Editing an antibody Fv against a Deinococcus sonorensis response regulator

The antibody covers a mostly helical face of this Deinococcus sonorensis response regulator, where charged side chains mingle with histidines and nonpolar patches. All structures and outcomes here are computed predictions, untested by experiment.

Target: MLSAPDLLLVEDNNATGTLILSALSYVTPAPRCQIVPSGEAALSVLSAAEGPAQWPRLIVLDLILPGMSGFSLLRHLSDHPQLCRIPVVVLSVSHAEDDILASYKGYASSYLVKPHTFDDWVHMFQALLDFWLRTATLVPRRL

Starting Fv: VH: QVQLQESGPGLVAPSQSLSITCTVSGFSLSDNDVNWVRQPPGKGLEWLGMIDPFGITTYNSALKSRLSISKDNSKSQVFLKMNSLHTDDTARYYCARTSQSAMAYWGQGTTVTVSS VL: DIVLTQSPASLSASVGETVTITCRASGNIGFLVAWYQQKQGKSPQLLVYYMTYLRDGVPSRFSGSGSGTQYSLKINSLQPDDFGSYYCQHDFDDIFTFGGGTKLEIK

The two are predicted to dock like this:
């Protein structure tokens, strides 16, 4: 039984991935999250889905990834005829103005800087998921 | 209407440098990638490099040390420079615009012959 | 760099036949594959992008597909205008690579 995730997280660091999953367990309601370690893996998961009903509702990606860069992944998602409907949020350690600008030029839906404390991770994800999964009107999925 | 047109020297001596200009119309260089591709006579297509909207360049790794791509957004021109020419660099040189990870728009190409 | 190995290098076929050209990637490129047709003396023309999407104006007898790292261009019911050279391409991480090409000739 392979239900569509609420959140696809593209993050190569295992410790950060574990931290994020722990923080998401304190978010209400807790989302179904799938983590992939690279842009290639993200594209493979998205290619294997049999249509919009199986896609994640939100993609969160790190800019710094092994192999394919997060910027390249962002561009391919935004340029794709169908996958462009999924909002993509950048989650990065970088405060650099150039990284922020490049992300929005690549049609990122928002740019978030990785927080330093566990409580801030929980608060950040609660706010993020309240907006994108409860408040925002997403492109309707075909059944 | 999207158009790209290459203009180059035609004939160049070995060891010299090649300069080709791609003049574009119907789209903005500040919003679009432009690629350079060459095709030796009777051979396949070889990607040389590209320049993105922000002026960031990527090059074919085998040719990187000899290539330079630049542009002038206000003149709608993209420039290819290749140093230290060999006779093997004889080819038709194209510029092309990327759309959705593919080169949807191509110039007609310009032939460059490297010969003594 | 991810290499595309295209086969066959040449192919002879008759009008009305169905042919398939293949392209194998040396690494995972997902759906980042395009196909081009080039007629003698002309610039390449885009046929397929993102593995399966036809460019506007390309006849529906052309189709692209892929599984794993193997990608195919299929041409049903060959027409005289379909003879020429065909190239696959990827742009993984803004590095563009073409396959070696397939020359499709009249038998």
């Amino acid at each position: 039984m392979l239900s569509a995730p609420d959140l696809l997280l593209v993050e190569d660091n295992n410790a950060t991935g574990t931290l994020i999953l722990s923080a998401l367990s304190y978010v209400t309601p807790a989302p179904r999250c799938q983590i992939v370690p690279s842009g290639e893996a993200a594209l493979s998961v998205l290619s294997a889905a049999e249509g919009p009903a199986q896609w994640p509702r939100l993609i969160v990606l790190d800019l710094i990834l092994p192999g394919m860069s997060g910027f390249s992944l962002l561009r391919h998602l935004s340029d794709h005829p169908q996958l462009c409907r999924i909002p993509v949020v950048v989650l990065s350690v970088s405060h650099a103005e150039d990284d922020i600008l490049a992300s929005y030029k690549g049609y990122a839906s928002s740019y978030l800087v990785k927080p330093h404390t566990f409580d801030d991770w929980v608060h950040m994800f609660q706010a993020l998921l309240d907006f994108w999964l409860r408040t925002a009107t997403l492109v309707p999925r075909r059944l | 209407q999207v158009q790209l047109q290459e203009s180059g020297p035609g004939l160049v001596a070995p060891s010299q440098s090649l300069s080709i200009t791609c003049t574009v119309s119907g789209f903005s260089l500040s919003d679009n990638d432009v690629n350079w591709v060459r095709q030796p006579p009777g051979k396949g297509l070889e990607w040389l490099g590209m320049i993105d909207p922000f002026g960031i360049t990527t090059y074919n790794s085998a040719l990187k040390s000899r290539l330079s791509i630049s542009k002038d957004n206000s003149k709608s021109q993209v420039f290819l420079k290749m140093n230290s020419l060999h006779t093997d660099d004889t080819a038709r040189y194209y510029c092309a615009r990327t759309s959705q990870s593919a080169m949807a728009y191509w110039g007609q190409g310009t032939t460059v012959t490297v010969s003594s | 760099d991810i290499v595309l190995t295209q086969s066959p290098a040449s192919l002879s076929a008759s009008v009305g036949e169905t042919v398939t050209i293949t392209c194998r990637a040396s690494g995972n490129i997902g759906f980042l594959v395009a196909w081009y047709q080039q007629k003698q003396g002309k610039s390449p023309q885009l046929l397929v992008y993102y593995m399966t999407y036809l460019r506007d104006g390309v006849p529906s007898r052309f189709s692209g597909s892929g599984s794993g790292t193997q990608y195919s261009l299929k041409i049903n019911s060959l027409q005289p205008d379909d003879f020429g050279s065909y190239y696959c391409q990827h742009d993984f991480d803004d590095i563009f690579t073409f396959g070696g090409g397939t020359k499709l000739e009249i038998k």

Antibody residues are marked HC (heavy chain) or LC (light chain) and numbered sequentially along each chain; unmarked residues are the target's. Each candidate is made from, and compared with, the best design so far, called the reference.

1. HC p.Thr98Arg replaces a CDR-H3 threonine that has no steady target contact. This candidate is predicted to bind more strongly and becomes the reference. The arginine lies near the target's Arg75, a pairing of like charges that would ordinarily repel, so the contacts do not explain the gain.

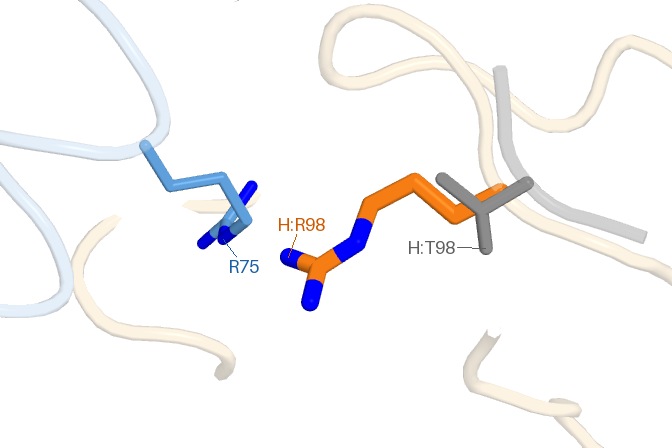
HC p.Thr98Arg beside Arg75, with the old side chain gray, the new one orange and target residues blue. In every panel, a dashed line is a polar contact in that particular model; the text counts only contacts that most of the models share.

2. HC p.Pro53Phe changes a CDR-H2 proline with no steady contact, and LC p.Gly30Phe a CDR-L1 glycine that grazes Ser47. The pair appears to improve predicted binding, and both edits are kept. HC Phe53 rests against Arg75, Ala102 and Lys105, and LC Phe30 against Glu40, Leu43 and Ser44. HC Ser30 and HC Asp31 gain a backbone hydrogen bond and a salt bridge to Lys105, respectively, while LC Asp94 loses its salt bridge to Arg75. The rings probably bury more surface, though their contributions cannot be separated.

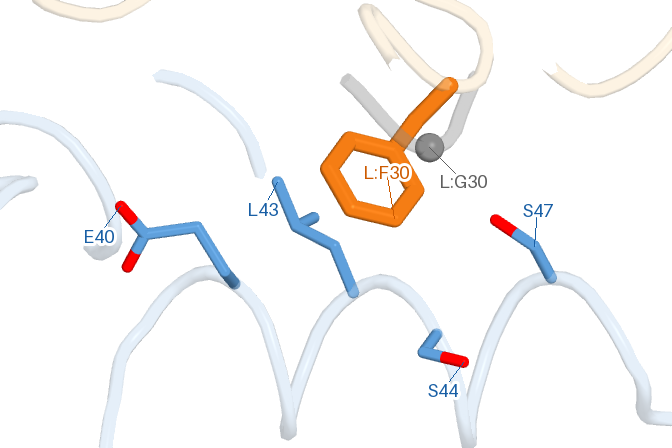
LC p.Gly30Phe with Glu40, Leu43, Ser44 and Ser47.

3. LC p.Phe31Leu replaces a CDR-L1 ring lying on Leu43, His80 and Leu83, and LC p.Tyr53Leu a CDR-L2 ring lying on His80, Pro81 and Gln82. Together they are predicted to be highly detrimental to binding, and the reference stands. The complex can no longer be modelled with confidence. Leucine may be too small to replace these flat faces, but either edit could be responsible.

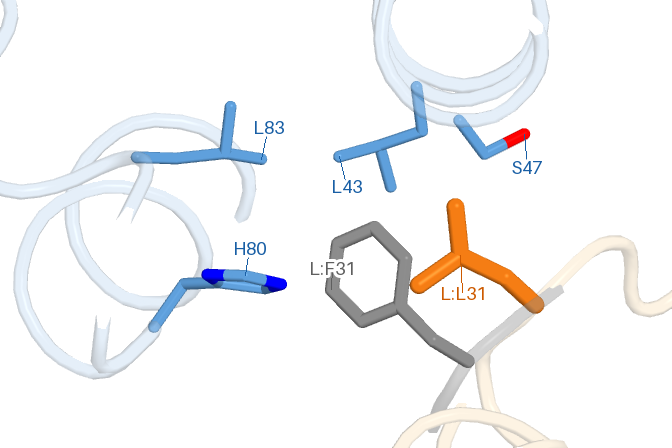
LC p.Phe31Leu with Leu43, Ser47, His80 and Leu83.

4. HC p.Phe53Asp and HC p.Phe54Ile remove neighbouring CDR-H2 rings, the first touching Arg75, Ala102 and Lys105, the second the target's Asp98, Leu101 and Ala102. With both in place, predicted binding is about the same, and neither is kept. HC Asp53 forms a salt bridge with Lys105, HC Ile54 finds no steady partner, and HC Arg98 settles against Arg75. The new contacts may offset the lost packing, or these rings may contribute little.

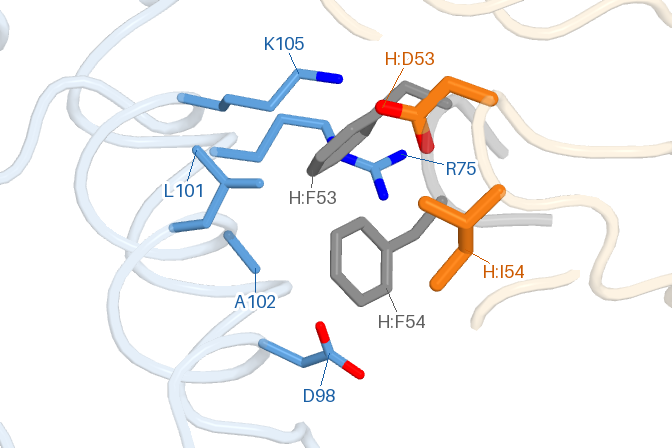
HC p.Phe53Asp and HC p.Phe54Ile with Arg75, Asp98, Leu101, Ala102 and Lys105 of the target.

5. HC p.Asp52Arg changes a CDR-H2 residue without steady contacts, and HC p.Gln100Tyr a CDR-H3 glutamine that leans on Asp79 and hydrogen-bonds to its backbone. Binding is expected to rise, and this candidate becomes the reference. HC Arg52 only brushes Phe71, and HC Tyr100 bonds to Asp79 through its own backbone. LC Asp91 now meets His76 and LC Asp93 gains a hydrogen bond to Ser69, while HC Phe53 leaves Arg75. Since neither new side chain touches much, the benefit may come from a resettling of the loops.

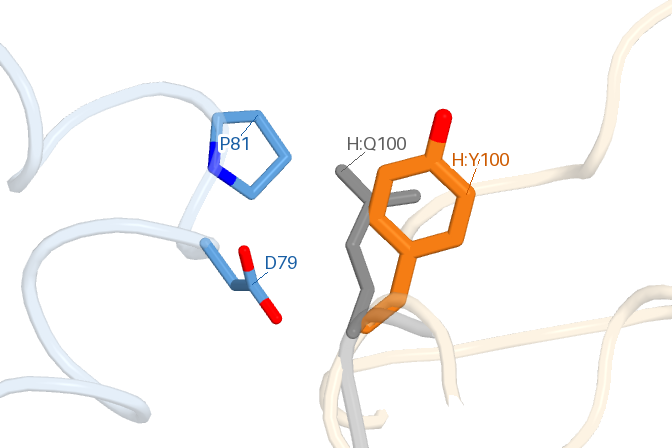
HC p.Gln100Tyr with Asp79 and Pro81.

6. HC p.Ser30Asp alters a CDR-H1 serine whose backbone hydrogen-bonds to Lys105. Once it is made, the modelled interaction is about as strong as before, so the reference is unchanged. The bond survives, as one might expect of a main-chain contact, and the carboxylate forms no salt bridge with the lysine.

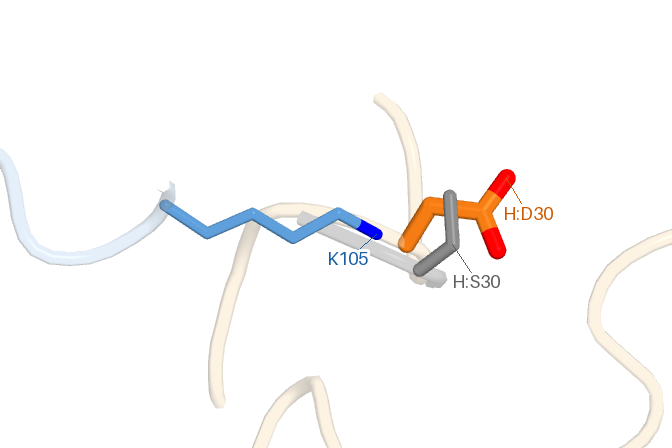
HC p.Ser30Asp with Lys105.

7. LC p.Tyr53Met replaces the tyrosine spanning His80, Pro81 and Gln82. This candidate is predicted to bind far more weakly and is dropped. Methionine holds only Pro81, and LC Asp91 loses its packing on His76. A broad ring seems to cover this stretch as a flexible chain cannot, which could also account for candidate 3, with its leucine here.

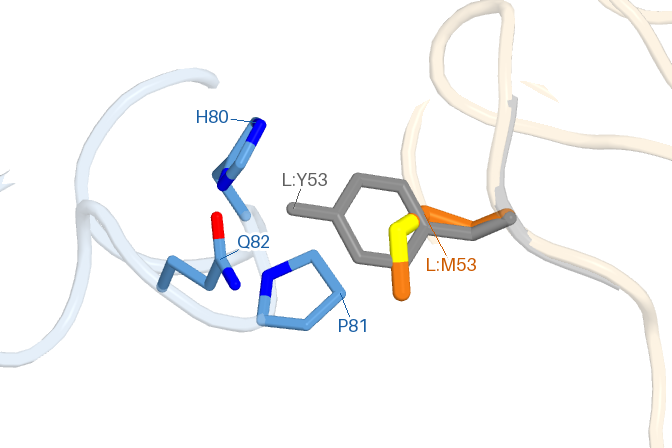
LC p.Tyr53Met with His80, Pro81 and Gln82.

8. HC p.Phe54Met replaces a ring resting on Ala102, and LC p.Asp94Tyr a CDR-L3 aspartate that just reaches Ser72. The pair appears to have little effect on predicted binding and is not kept. The methionine skims Ala102, the tyrosine lies on Ser72 and hydrogen-bonds to the Phe71 backbone, and HC Arg98 gains a salt bridge to Asp79. These additions may only repay the cost of displacing water from polar groups.

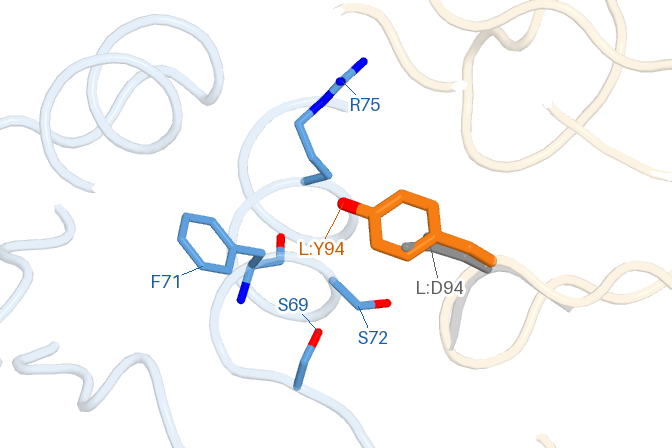
LC p.Asp94Tyr with Ser69, Phe71, Ser72 and Arg75.

9. HC p.Phe53Ile changes the ring on Ala102 and Lys105, and LC p.Phe30Tyr the ring on Glu40, Leu43 and Ser44. The combination is likely neutral for predicted binding, and the reference stays. The isoleucine keeps only Lys105, HC Phe54 picks up Leu101, and LC Asp91 loses its packing on His76. The tyrosine keeps all of the phenylalanine's partners, suggesting that either ring suits that site.

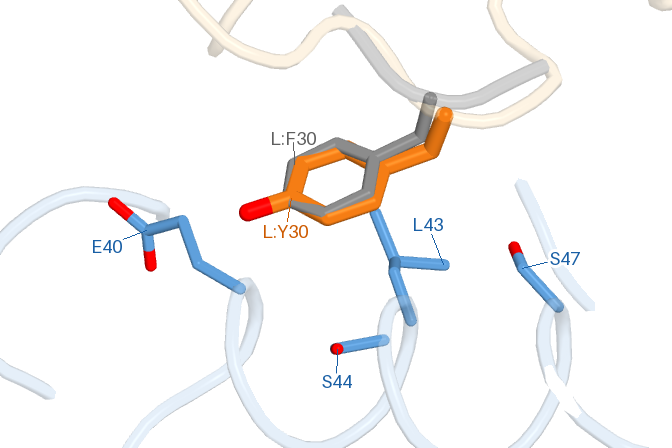
LC p.Phe30Tyr with Glu40, Leu43, Ser44 and Ser47.

10. HC p.Phe54Met, now alone, again replaces the ring on Ala102. The computed complex plausibly holds together just as well, and the edit is set aside. Methionine makes no steady contact, so the ring's packing seems dispensable. By extension, LC p.Asp94Tyr probably did little in candidate 8.

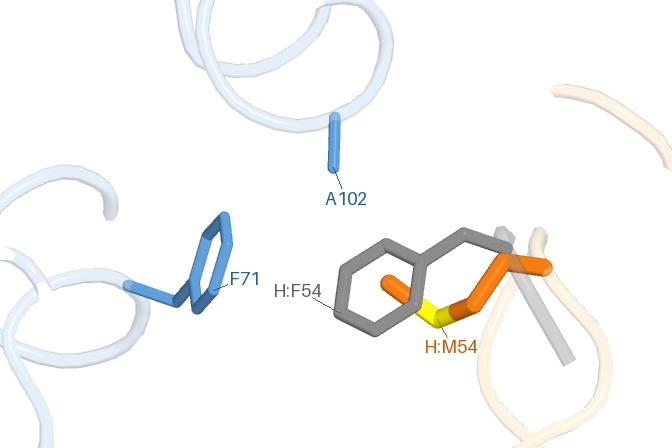
HC p.Phe54Met with Phe71 and Ala102.

11. HC p.Ser30Glu revisits the serine whose backbone bonds to Lys105. LC p.Tyr50Leu replaces a CDR-L2 tyrosine that hydrogen-bonds to the His76 backbone and covers Asp79, His80 and Pro81. Binding is expected to hold, and neither edit is carried forward. The glutamate keeps the backbone bond, and the leucine retains only Asp79 and His80. New hydrogen bonds from HC Ser101 to Asp79 and from the LC Asp91 backbone to His76 may compensate.

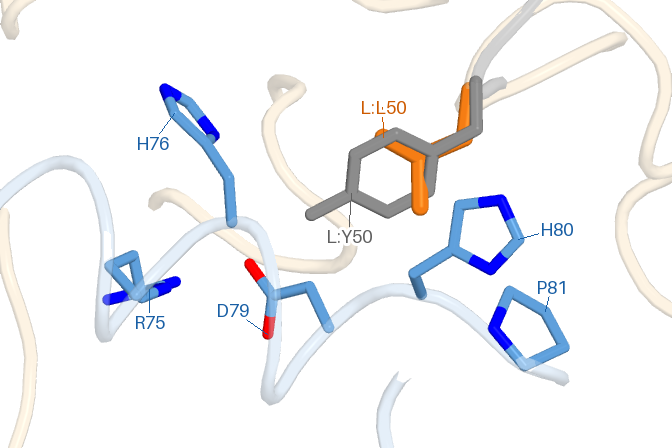
LC p.Tyr50Leu with Arg75, His76, Asp79, His80 and Pro81.

12. HC p.Ala102Gly removes the methyl group from a CDR-H3 alanine with no steady target contact. Once it is made, the predicted interaction is greatly strengthened, giving a new reference. The glycine makes no steady contact either, but the HC Tyr100 backbone gains a hydrogen bond to Arg75, and LC Tyr50 now packs against His76, bonding to its side chain instead of its backbone. Hydrogen bonds from HC Ser101 to His76 and LC Asp93 to Ser69 are lost. Glycine's small size and backbone freedom may let the loop and its neighbours seat better.

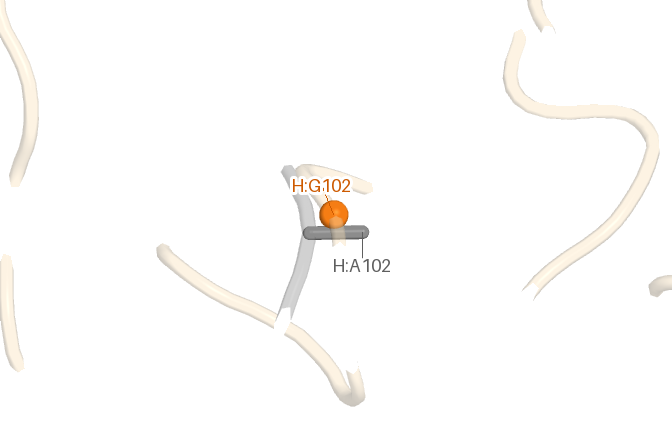
HC p.Ala102Gly, with no target residue close enough to be drawn.

13. HC p.Arg98Gln neutralizes the arginine that lies against the like-charged Arg75. This candidate is predicted to bind about as strongly as the reference, which stays. Glutamine still packs against Arg75, but HC Arg52 now brings its own charge close. LC Asp94 engages Ser72, and HC Tyr100 loses its backbone bond to Asp79. Positive charge seems unnecessary at HC 98; what arginine and glutamine share is more reach than the original threonine.

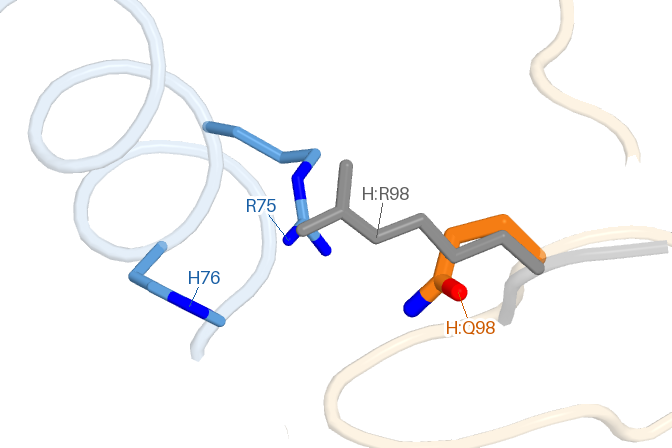
HC p.Arg98Gln with Arg75 and His76.

14. LC p.Tyr49Trp enlarges a framework tyrosine that rests on Pro81. The edit appears to impair predicted binding severely and is discarded. Tryptophan makes only glancing contact with Pro81, LC Tyr50 loses that proline, and HC Tyr100 loses its backbone bond to Asp79. The larger ring probably crowds a closely fitted site.

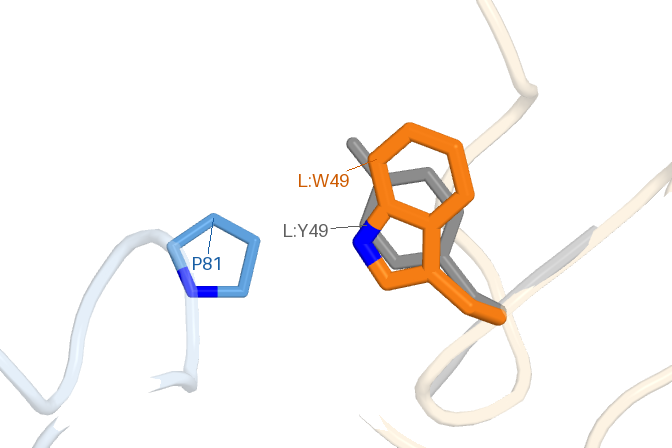
LC p.Tyr49Trp with Pro81.

15. HC p.Tyr100Asn replaces the tyrosine whose backbone bonds to Arg75 and Asp79. LC p.Asp91Tyr replaces a CDR-L3 aspartate that forms a salt bridge with Arg75, packs against His76 and bonds to it through its backbone. The pair is predicted to be strongly detrimental to binding and is not kept. The asparagine bonds only to the Asp79 backbone, the new tyrosine merely lies against His76, and LC Tyr50 loses its packing there. Arg75 loses its counter-charge and gains HC Arg52 as a like-charged neighbour, a plausible cause, although neither edit is tested alone.

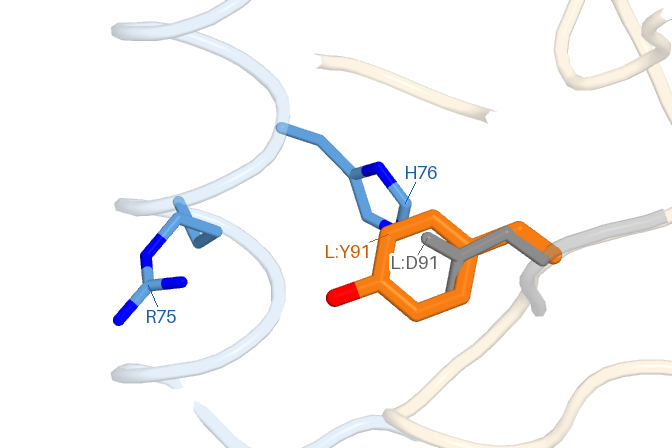
LC p.Asp91Tyr with Arg75 and His76.

The best design is candidate 12, predicted to bind far better than the start through a confidently modelled interface. It carries HC p.Asp52Arg, p.Pro53Phe, p.Thr98Arg, p.Gln100Tyr and p.Ala102Gly, together with LC p.Gly30Phe.

Final Fv: VH: QVQLQESGPGLVAPSQSLSITCTVSGFSLSDNDVNWVRQPPGKGLEWLGMIRFFGITTYNSALKSRLSISKDNSKSQVFLKMNSLHTDDTARYYCARRSYSGMAYWGQGTTVTVSS VL: DIVLTQSPASLSASVGETVTITCRASGNIFFLVAWYQQKQGKSPQLLVYYMTYLRDGVPSRFSGSGSGTQYSLKINSLQPDDFGSYYCQHDFDDIFTFGGGTKLEIK

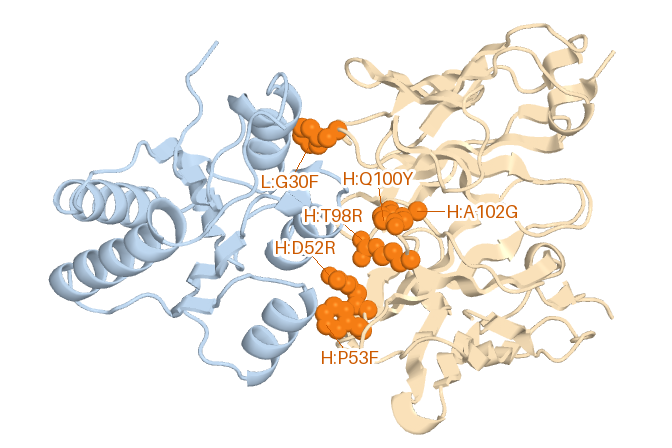
The whole final complex, with the target pale blue, the binder pale orange and side chains that differ from the start as orange spheres.

For this target, the predictions favor aromatic cover around His80 and Pro81, with tyrosines at LC 49 and LC 53. They also favor phenylalanine or tyrosine at LC 30, over Glu40, Leu43 and Ser44, and, less certainly, phenylalanine at LC 31. Around Arg75, His76 and Asp79, they favor glycine at HC 102 and a long side chain, arginine or glutamine, at HC 98. LC Asp91 and HC Tyr100 look worth keeping, though the evidence comes from paired edits. HC 30, 53 and 54, near Ala102 and Lys105, appear tolerant, and leucine can stand in for LC Tyr50 in the one paired candidate that tries it. The changes to avoid are an aliphatic residue at LC 53, tryptophan at LC 49, and the joint loss of LC Asp91 and HC Tyr100.